Client: The target is a multi-ubiquitin domain-containing protein from unclassified Actinomycetota: MNARDERHEFEISIDGEEYTLTQKEMPATEILSLAGKSYDAFYLVEMRADHTRAEYKDGSAVVKLHNGLKFITVHVGPTPVS

The starting nanobody, numbered sequentially along its chain, is: EVQLVESGGGLVQPGGSLRLSCAASGRNFAGRPYGWFRQAPGQEREFVALIYPGGSSTDYSDSAKGRFTISRDNAKNTVYLQMNSLKPEDTGVYFCAARGLSSREFAYWGQGTQVTVSS

Structure prediction before any mutation:
């Protein structure tokens, strides 16, 4: 394997569950869909080690991925009332 | 613990199509890579296809490229193999497999489903 790039697997977490990926970039909507959710009712948030947050409210935003990223999903729909 | 159950195998004529399903149970279906492998009588088990989370990262054996499509449905915890333009040499038992925790090895295997391509 001289000049060829090696396939590189890495892991991210979404809502505490690990995902093994090789794609270095994904739209935020695609990342959310890994957790079975859609931008109709949720948006993606990156939790950083310094406890700050990056909010991806635009689902078409392309997110650069690398090993160890931590995401949560945040619900934005109205609270159900009976 | 992950359990895998394949279905959709059967007898088909050359040129025909089959869709295999792999129902997965256990933790973290959506986060695992899955693969399909096959084994003909008297042969070693061989790689057919691999899919990562997200669905667009896939790999295929040379014999599968252009004829087979691996896909996954995270809502149903199911992995599929669509097999088109089947040939007698595709005959064998098809196995679904899942990666283990912190491993590049396939740790979990189904019991297989028989595919027979015969005129």
């Amino acid at each position: 394997m001289n000049a060829r790039d090696e396939r590189h697997e890495f892991e991210i977490s979404i809502d505490g569950e690990e995902y093994t990926l090789t794609q270095k970039e994904m739209p935020a909507t695609e990342i959310l869909s890994l957790a079975g959710k859609s931008y109709d009712a949720f948006y993606l948030v990156e939790m950083r080690a310094d406890h700050t947050r990056a909010e991806y409210k635009d689902g078409s935003a392309v997110v650069k991925l690398h090993n160890g990223l931590k995401f949560i999903t945040v619900h934005v729909g109205p609270t159900p009332v009976s | 613990e992950v359990q895998l159950v394949e279905s959709g195998g059967g007898l088909v004529q050359p040129g025909g199509s089959l869709r295999l399903s792999c129902a997965a149970s256990g933790r973290n279906f959506a986060g695992r890579p899955y693969g399909w492998f096959r084994q003909a009588p008297g042969q070693e088990r061989e790689f057919v296809a691999l899919i990562y989370p997200g669905g667009s990262s896939t790999d295929y054996s040379d014999s599968a490229k252009g004829r087979f499509t691996i896909s996954r449905d995270n809502a149903k915890n199911t992995v599929y193999l669509q097999m088109n333009s089947l040939k007698p040499e595709d005959t064998g038992v098809y196995f679904c497999a899942a990666r283990g925790l912190s491993s590049r090895e396939f740790a979990y295997w189904g019991q297989g489903t028989q595919v027979t391509v015969s005129s």

Consultant: Every structure and binding outcome discussed here is predicted by a model rather than measured.

Client: The first round makes L50Q/G54V in CDR2. What happens?

Consultant: The design ranks far higher and becomes the template, the design that later edits build on. G54 only grazes the target, whereas valine rests against target Q23 and M26. Position 50 goes from no stable contact to brushing target A3. The added packing may help, but the two edits share the credit.

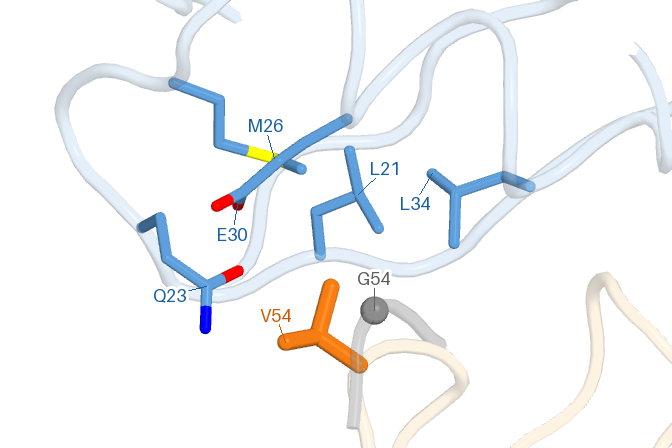
G54V near target Q23 and M26, with the old side chain gray, the new one orange and target residues blue. Here and below, any dashes link polar atoms that lie close in one sampled model; the text counts only contacts that most of the models share.

Client: What about S57D, also in CDR2?

Consultant: Computed binding goes up, and D57 joins the template. Aspartate keeps serine's hydrogen bonds to target T22 and Q23, leans on T22 and adds a salt bridge to target R7. That charge pairing plausibly outweighs two losses: binder V54's contact with target M26, and binder T58's backbone hydrogen bond to R7.

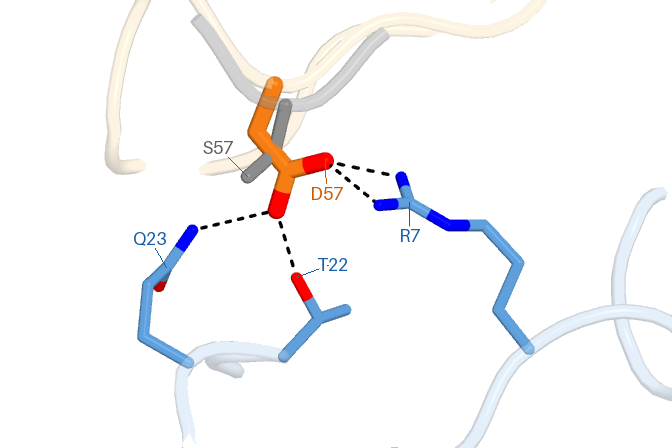
S57D with target R7, T22 and Q23.

Client: And G55A/S102G, in CDR2 and CDR3?

Consultant: This ranks higher, so both edits are kept. Position 55 has no lasting contact either way, while position 102 gives up a hydrogen bond to target E18 and now only skims E11 and E18. The contacts do not explain the gain.

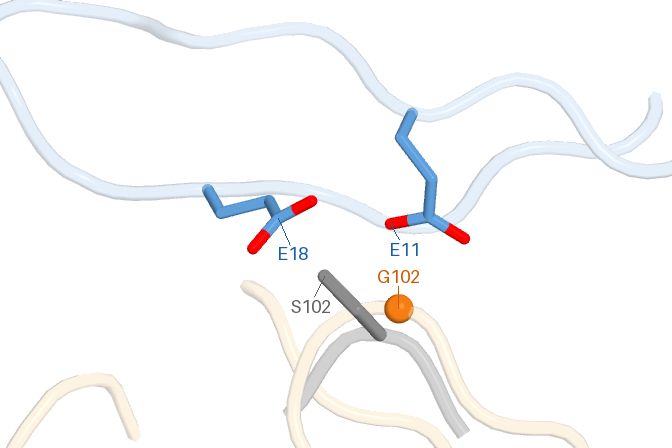
S102G beside target E11 and E18.

Client: How does D57G fare?

Consultant: It is expected to be a much weaker binder, and the template keeps D57. Glycine forfeits the salt bridge to target R7 and the hydrogen bonds to T22 and Q23. The contacts that binder V54 and T58 lost earlier return, but evidently cannot replace the carboxylate.

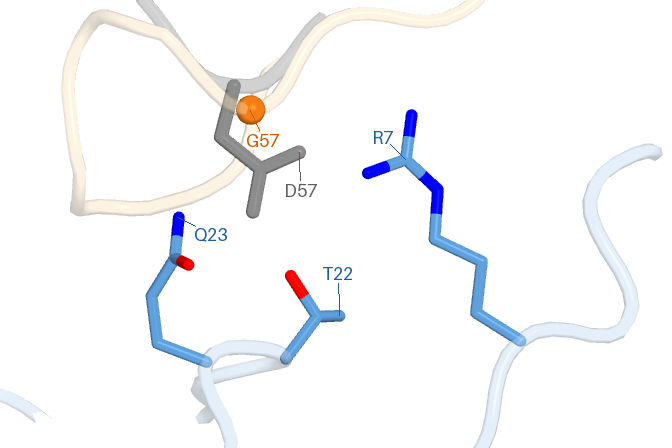
D57G with target R7, T22 and Q23.

Client: What does Q50L/G100E do?

Consultant: Computed binding drops sharply, and the pair is discarded. The restored CDR2 leucine just brushes target R4, and CDR3 position 100 has no stable contact before or after, so the contacts offer no clear cause. Replacing glycine might disturb the loop's shape.

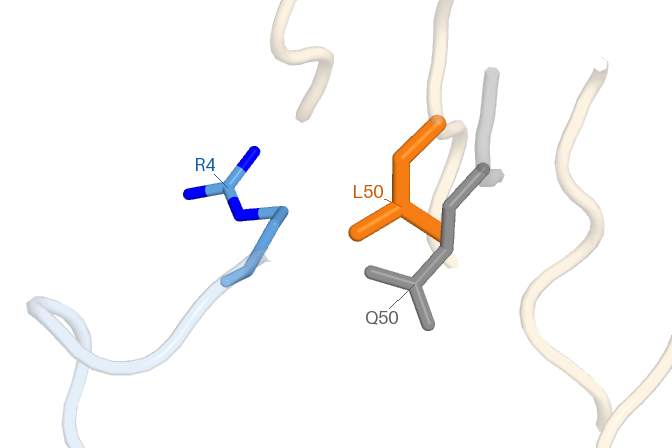
Q50L near target R4.

Client: Suppose the pair is G100E/G102S, both in CDR3?

Consultant: It ranks far below the template. The glycines had little or no contact with the target, and the variant cannot be placed reliably, so its contacts are unknown. G100E is a suspect, being common to this round and the previous one, but neither isolates it.

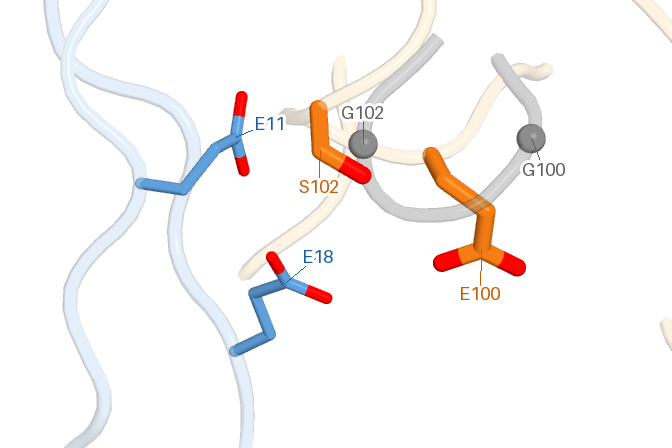
G100E/G102S overlaid on the template's pose, near target E11 and E18.

Client: And L101I, between those positions?

Consultant: Computed binding is essentially unchanged, and L101 stays. Leucine grazes target E18, while isoleucine sits more fully against it, and binder V54 regains target M26. Extra contact does not necessarily improve a design.

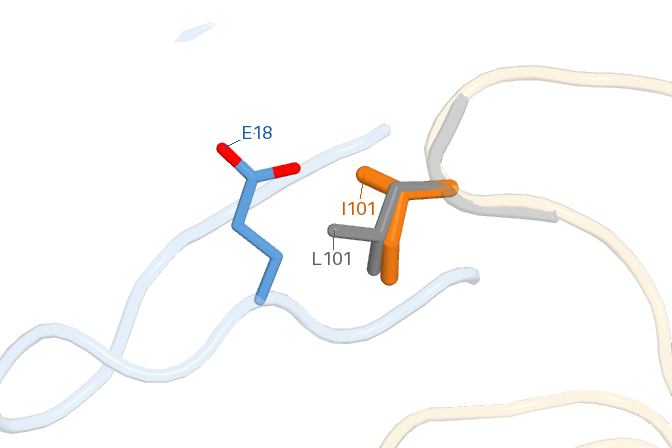
L101I beside target E18.

Client: What comes of N28D/D57Y, in CDR1 and CDR2?

Consultant: A much weaker binder is expected, so neither edit is kept. In the template, N28 hydrogen-bonds to the backbone of target E18, and D57 engages target R7, T22 and Q23. The variant has no trustworthy placement. Tyrosine removes the charge facing R7, and aspartate might be repelled by E18, so either could contribute.

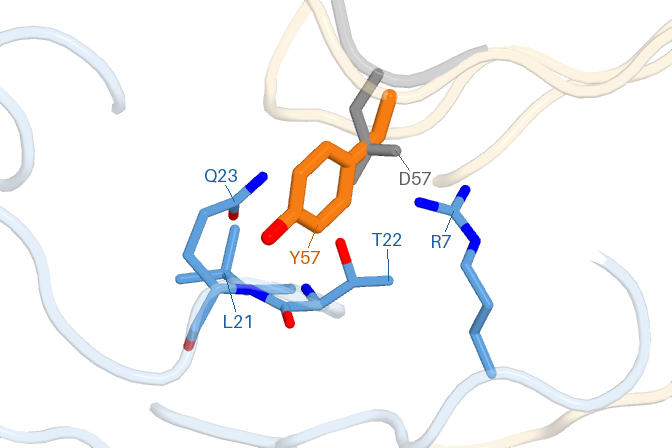
D57Y overlaid on the template's pose, with target R7, T22 and Q23.

Client: How about D59Q/G102M?

Consultant: The ranking is about level, and the template stands. In CDR2, position 59 trades its salt bridge with target R7 for a hydrogen bond and packing with target D5. Methionine settles against target E11, which glycine only skimmed, while binder Y52 and V54 pick up target D5 and M26, respectively. Either that bridge is dispensable or the new contacts offset its loss.

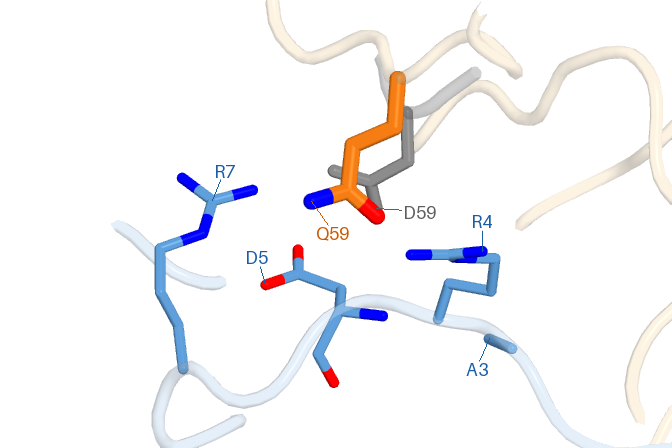
D59Q near target D5 and R7.

Client: What happens with Y52W/R99L, in CDR2 and CDR3?

Consultant: Computed binding falls steeply, and both are dropped. The template's Y52 hydrogen-bonds to target E9 and lies against E9, T20 and T22, while its R99 forms a salt bridge with E9. No dependable complex emerges for the variant. Removing both the hydroxyl and a positive charge probably leaves E9 poorly matched.

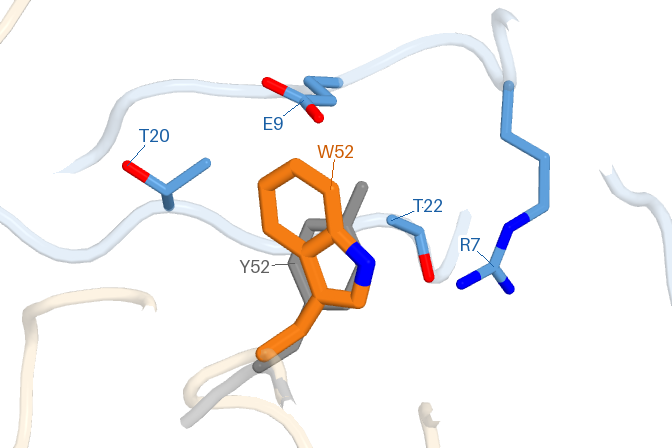
Y52W overlaid on the template's pose, with target E9, T20 and T22.

Client: And A30F/Y52H?

Consultant: That ranks far lower and is set aside. In CDR1, phenylalanine presses against target Y19, which alanine only brushed. Histidine still hydrogen-bonds to target E9 and contacts T20 and T22, but packs against D5 in place of E9. Binder R99 and R104 gain contacts with target A3, while binder N28 loses its bond to target E18. This suggests a shifted interface, with neither edit singled out.

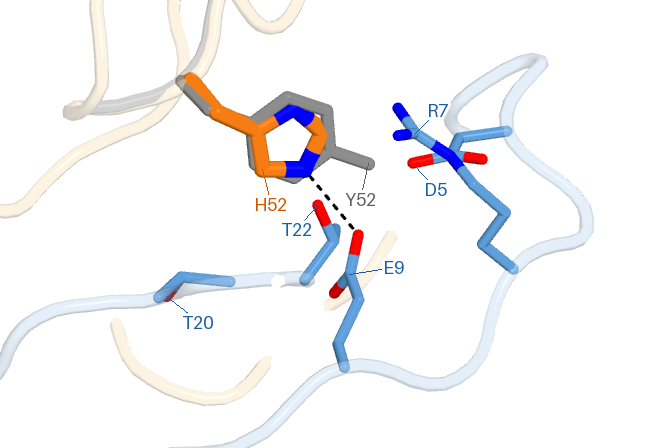
Y52H among target D5, E9, T20 and T22.

Client: What about Y52K alone?

Consultant: It is predicted to be a far weaker binder, so Y52 remains. Lysine forms a salt bridge with target E9 and touches T22, but loses tyrosine's contact with T20. A complementary charge seems no substitute for a broad ring tipped with a hydroxyl, perhaps because binder R99 and R104 already pair with E9.

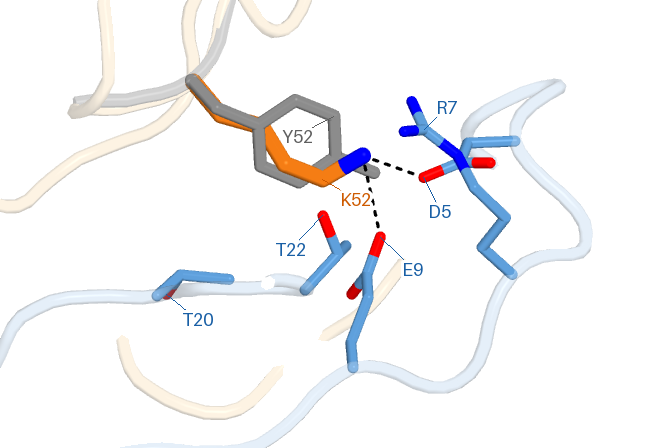
Y52K among target E9, T20 and T22.

Client: Where does G31N/R104N, in CDR1 and CDR3, land?

Consultant: It ranks far lower than the template. N31 keeps the backbone hydrogen bond to target T20, packs against E18 and Y19, and bonds to E18's backbone as binder N28 lets go of it. R104 had salt bridges to target E6 and E9 and a hydrogen bond to R7's backbone, whereas N104 merely grazes target N2. Losing that network is a likely cost, though G31N may also matter.

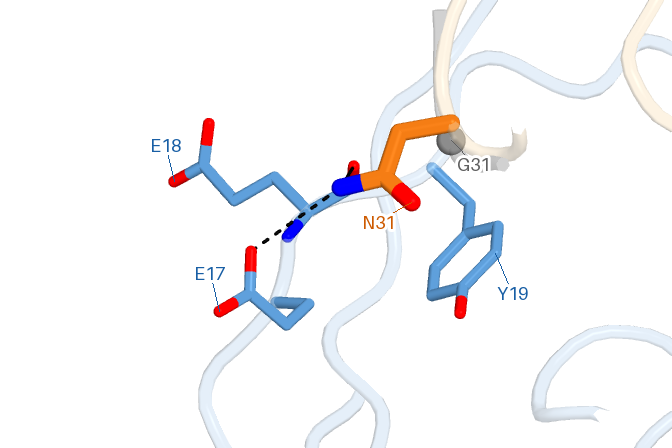
G31N beside target E17, E18 and Y19.

Client: What does P53V/V54Y do in CDR2?

Consultant: Computed binding goes down a long way, and the template is unchanged. Position 53 moves its packing from target T20 and L21 to Y19 and L21. Y54 extends beyond target Q23 to M26 and L34 and hydrogen-bonds to E30, while binder Y52 gains target R7. These richer contacts leave the drop unexplained, though proline's rigidity may be missed.

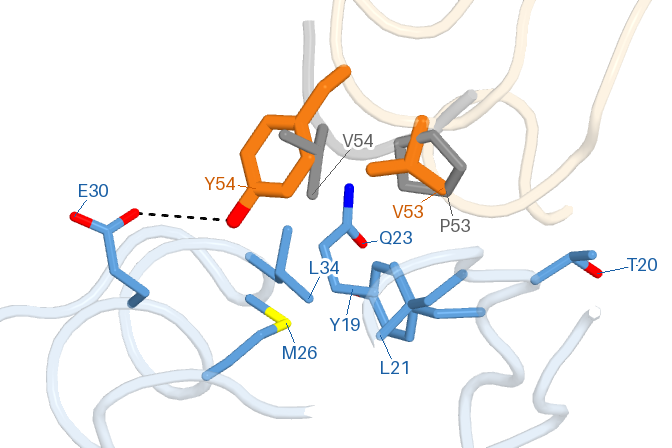
P53V/V54Y with target Y19, T20, L21, Q23, M26, E30 and L34.

Client: And G31M by itself?

Consultant: The prediction is a much weaker binder, so G31 stays. Glycine's backbone hydrogen-bonds to that of target T20, and with methionine the binding arrangement becomes uncertain. Such a close approach may leave little room for a long side chain, or need a backbone shape that glycine adopts easily.

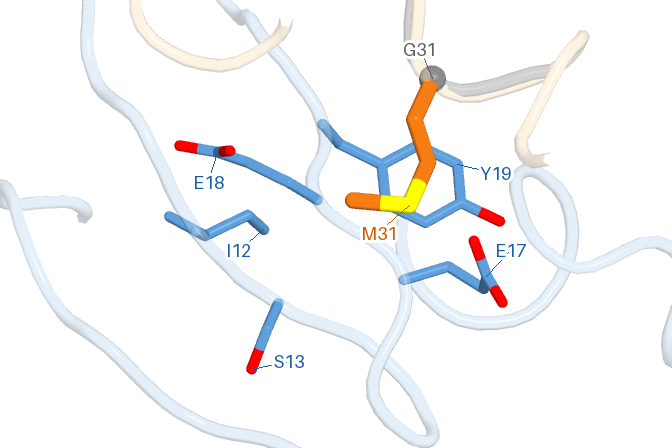
G31M overlaid on the template's pose, near target E17, E18 and Y19.

Client: How does Q50L/A55P turn out?

Consultant: It ranks far lower and is not adopted. Neither CDR2 position holds a stable target contact before or after, so any explanation is indirect. Proline could strain the loop, or Q50 could support it. Both rounds restoring L50 fare badly, but each includes another edit.

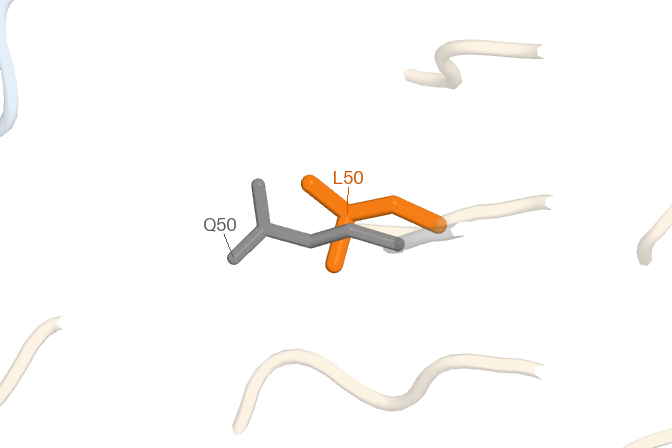
Q50L, with no target residue close enough to draw.

Client: Which design is best overall?

Consultant: The template from the third round, carrying L50Q/G54V/G55A/S57D/S102G, which ranks far higher than the start: EVQLVESGGGLVQPGGSLRLSCAASGRNFAGRPYGWFRQAPGQEREFVAQIYPVASDTDYSDSAKGRFTISRDNAKNTVYLQMNSLKPEDTGVYFCAARGLGSREFAYWGQGTQVTVSS

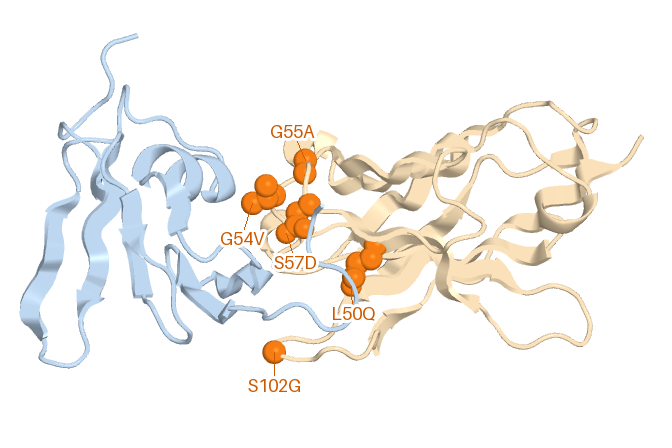
The final complex, with the target pale blue, the binder pale orange and side chains that differ from the start as orange spheres.

Client: So what does this target want from a binder?

Consultant: The predictions favor matched charges around a snug CDR2. Binder position 57 suits aspartate, which pairs with target R7 while hydrogen-bonding to T22 and Q23. Position 52 suits tyrosine, spanning target E9, T20 and T22. Arginines at 99 and 104 meet target E9, with R104 also reaching E6, although each is only replaced alongside another edit. In CDR1, N28 and G31 hold the target's backbone at E18 and T20, while the binder's compact, nonpolar P33, P53 and V54 cover target T20, L21 and Q23.

Positions 59, 101 and 102 appear more tolerant. The predictions argue against removing the acid at 57, trading the ring at 52 for a charge or adding bulk at 31. More tentatively, they favor keeping Q50, A55 and G100, which may shape the loops without gripping the target.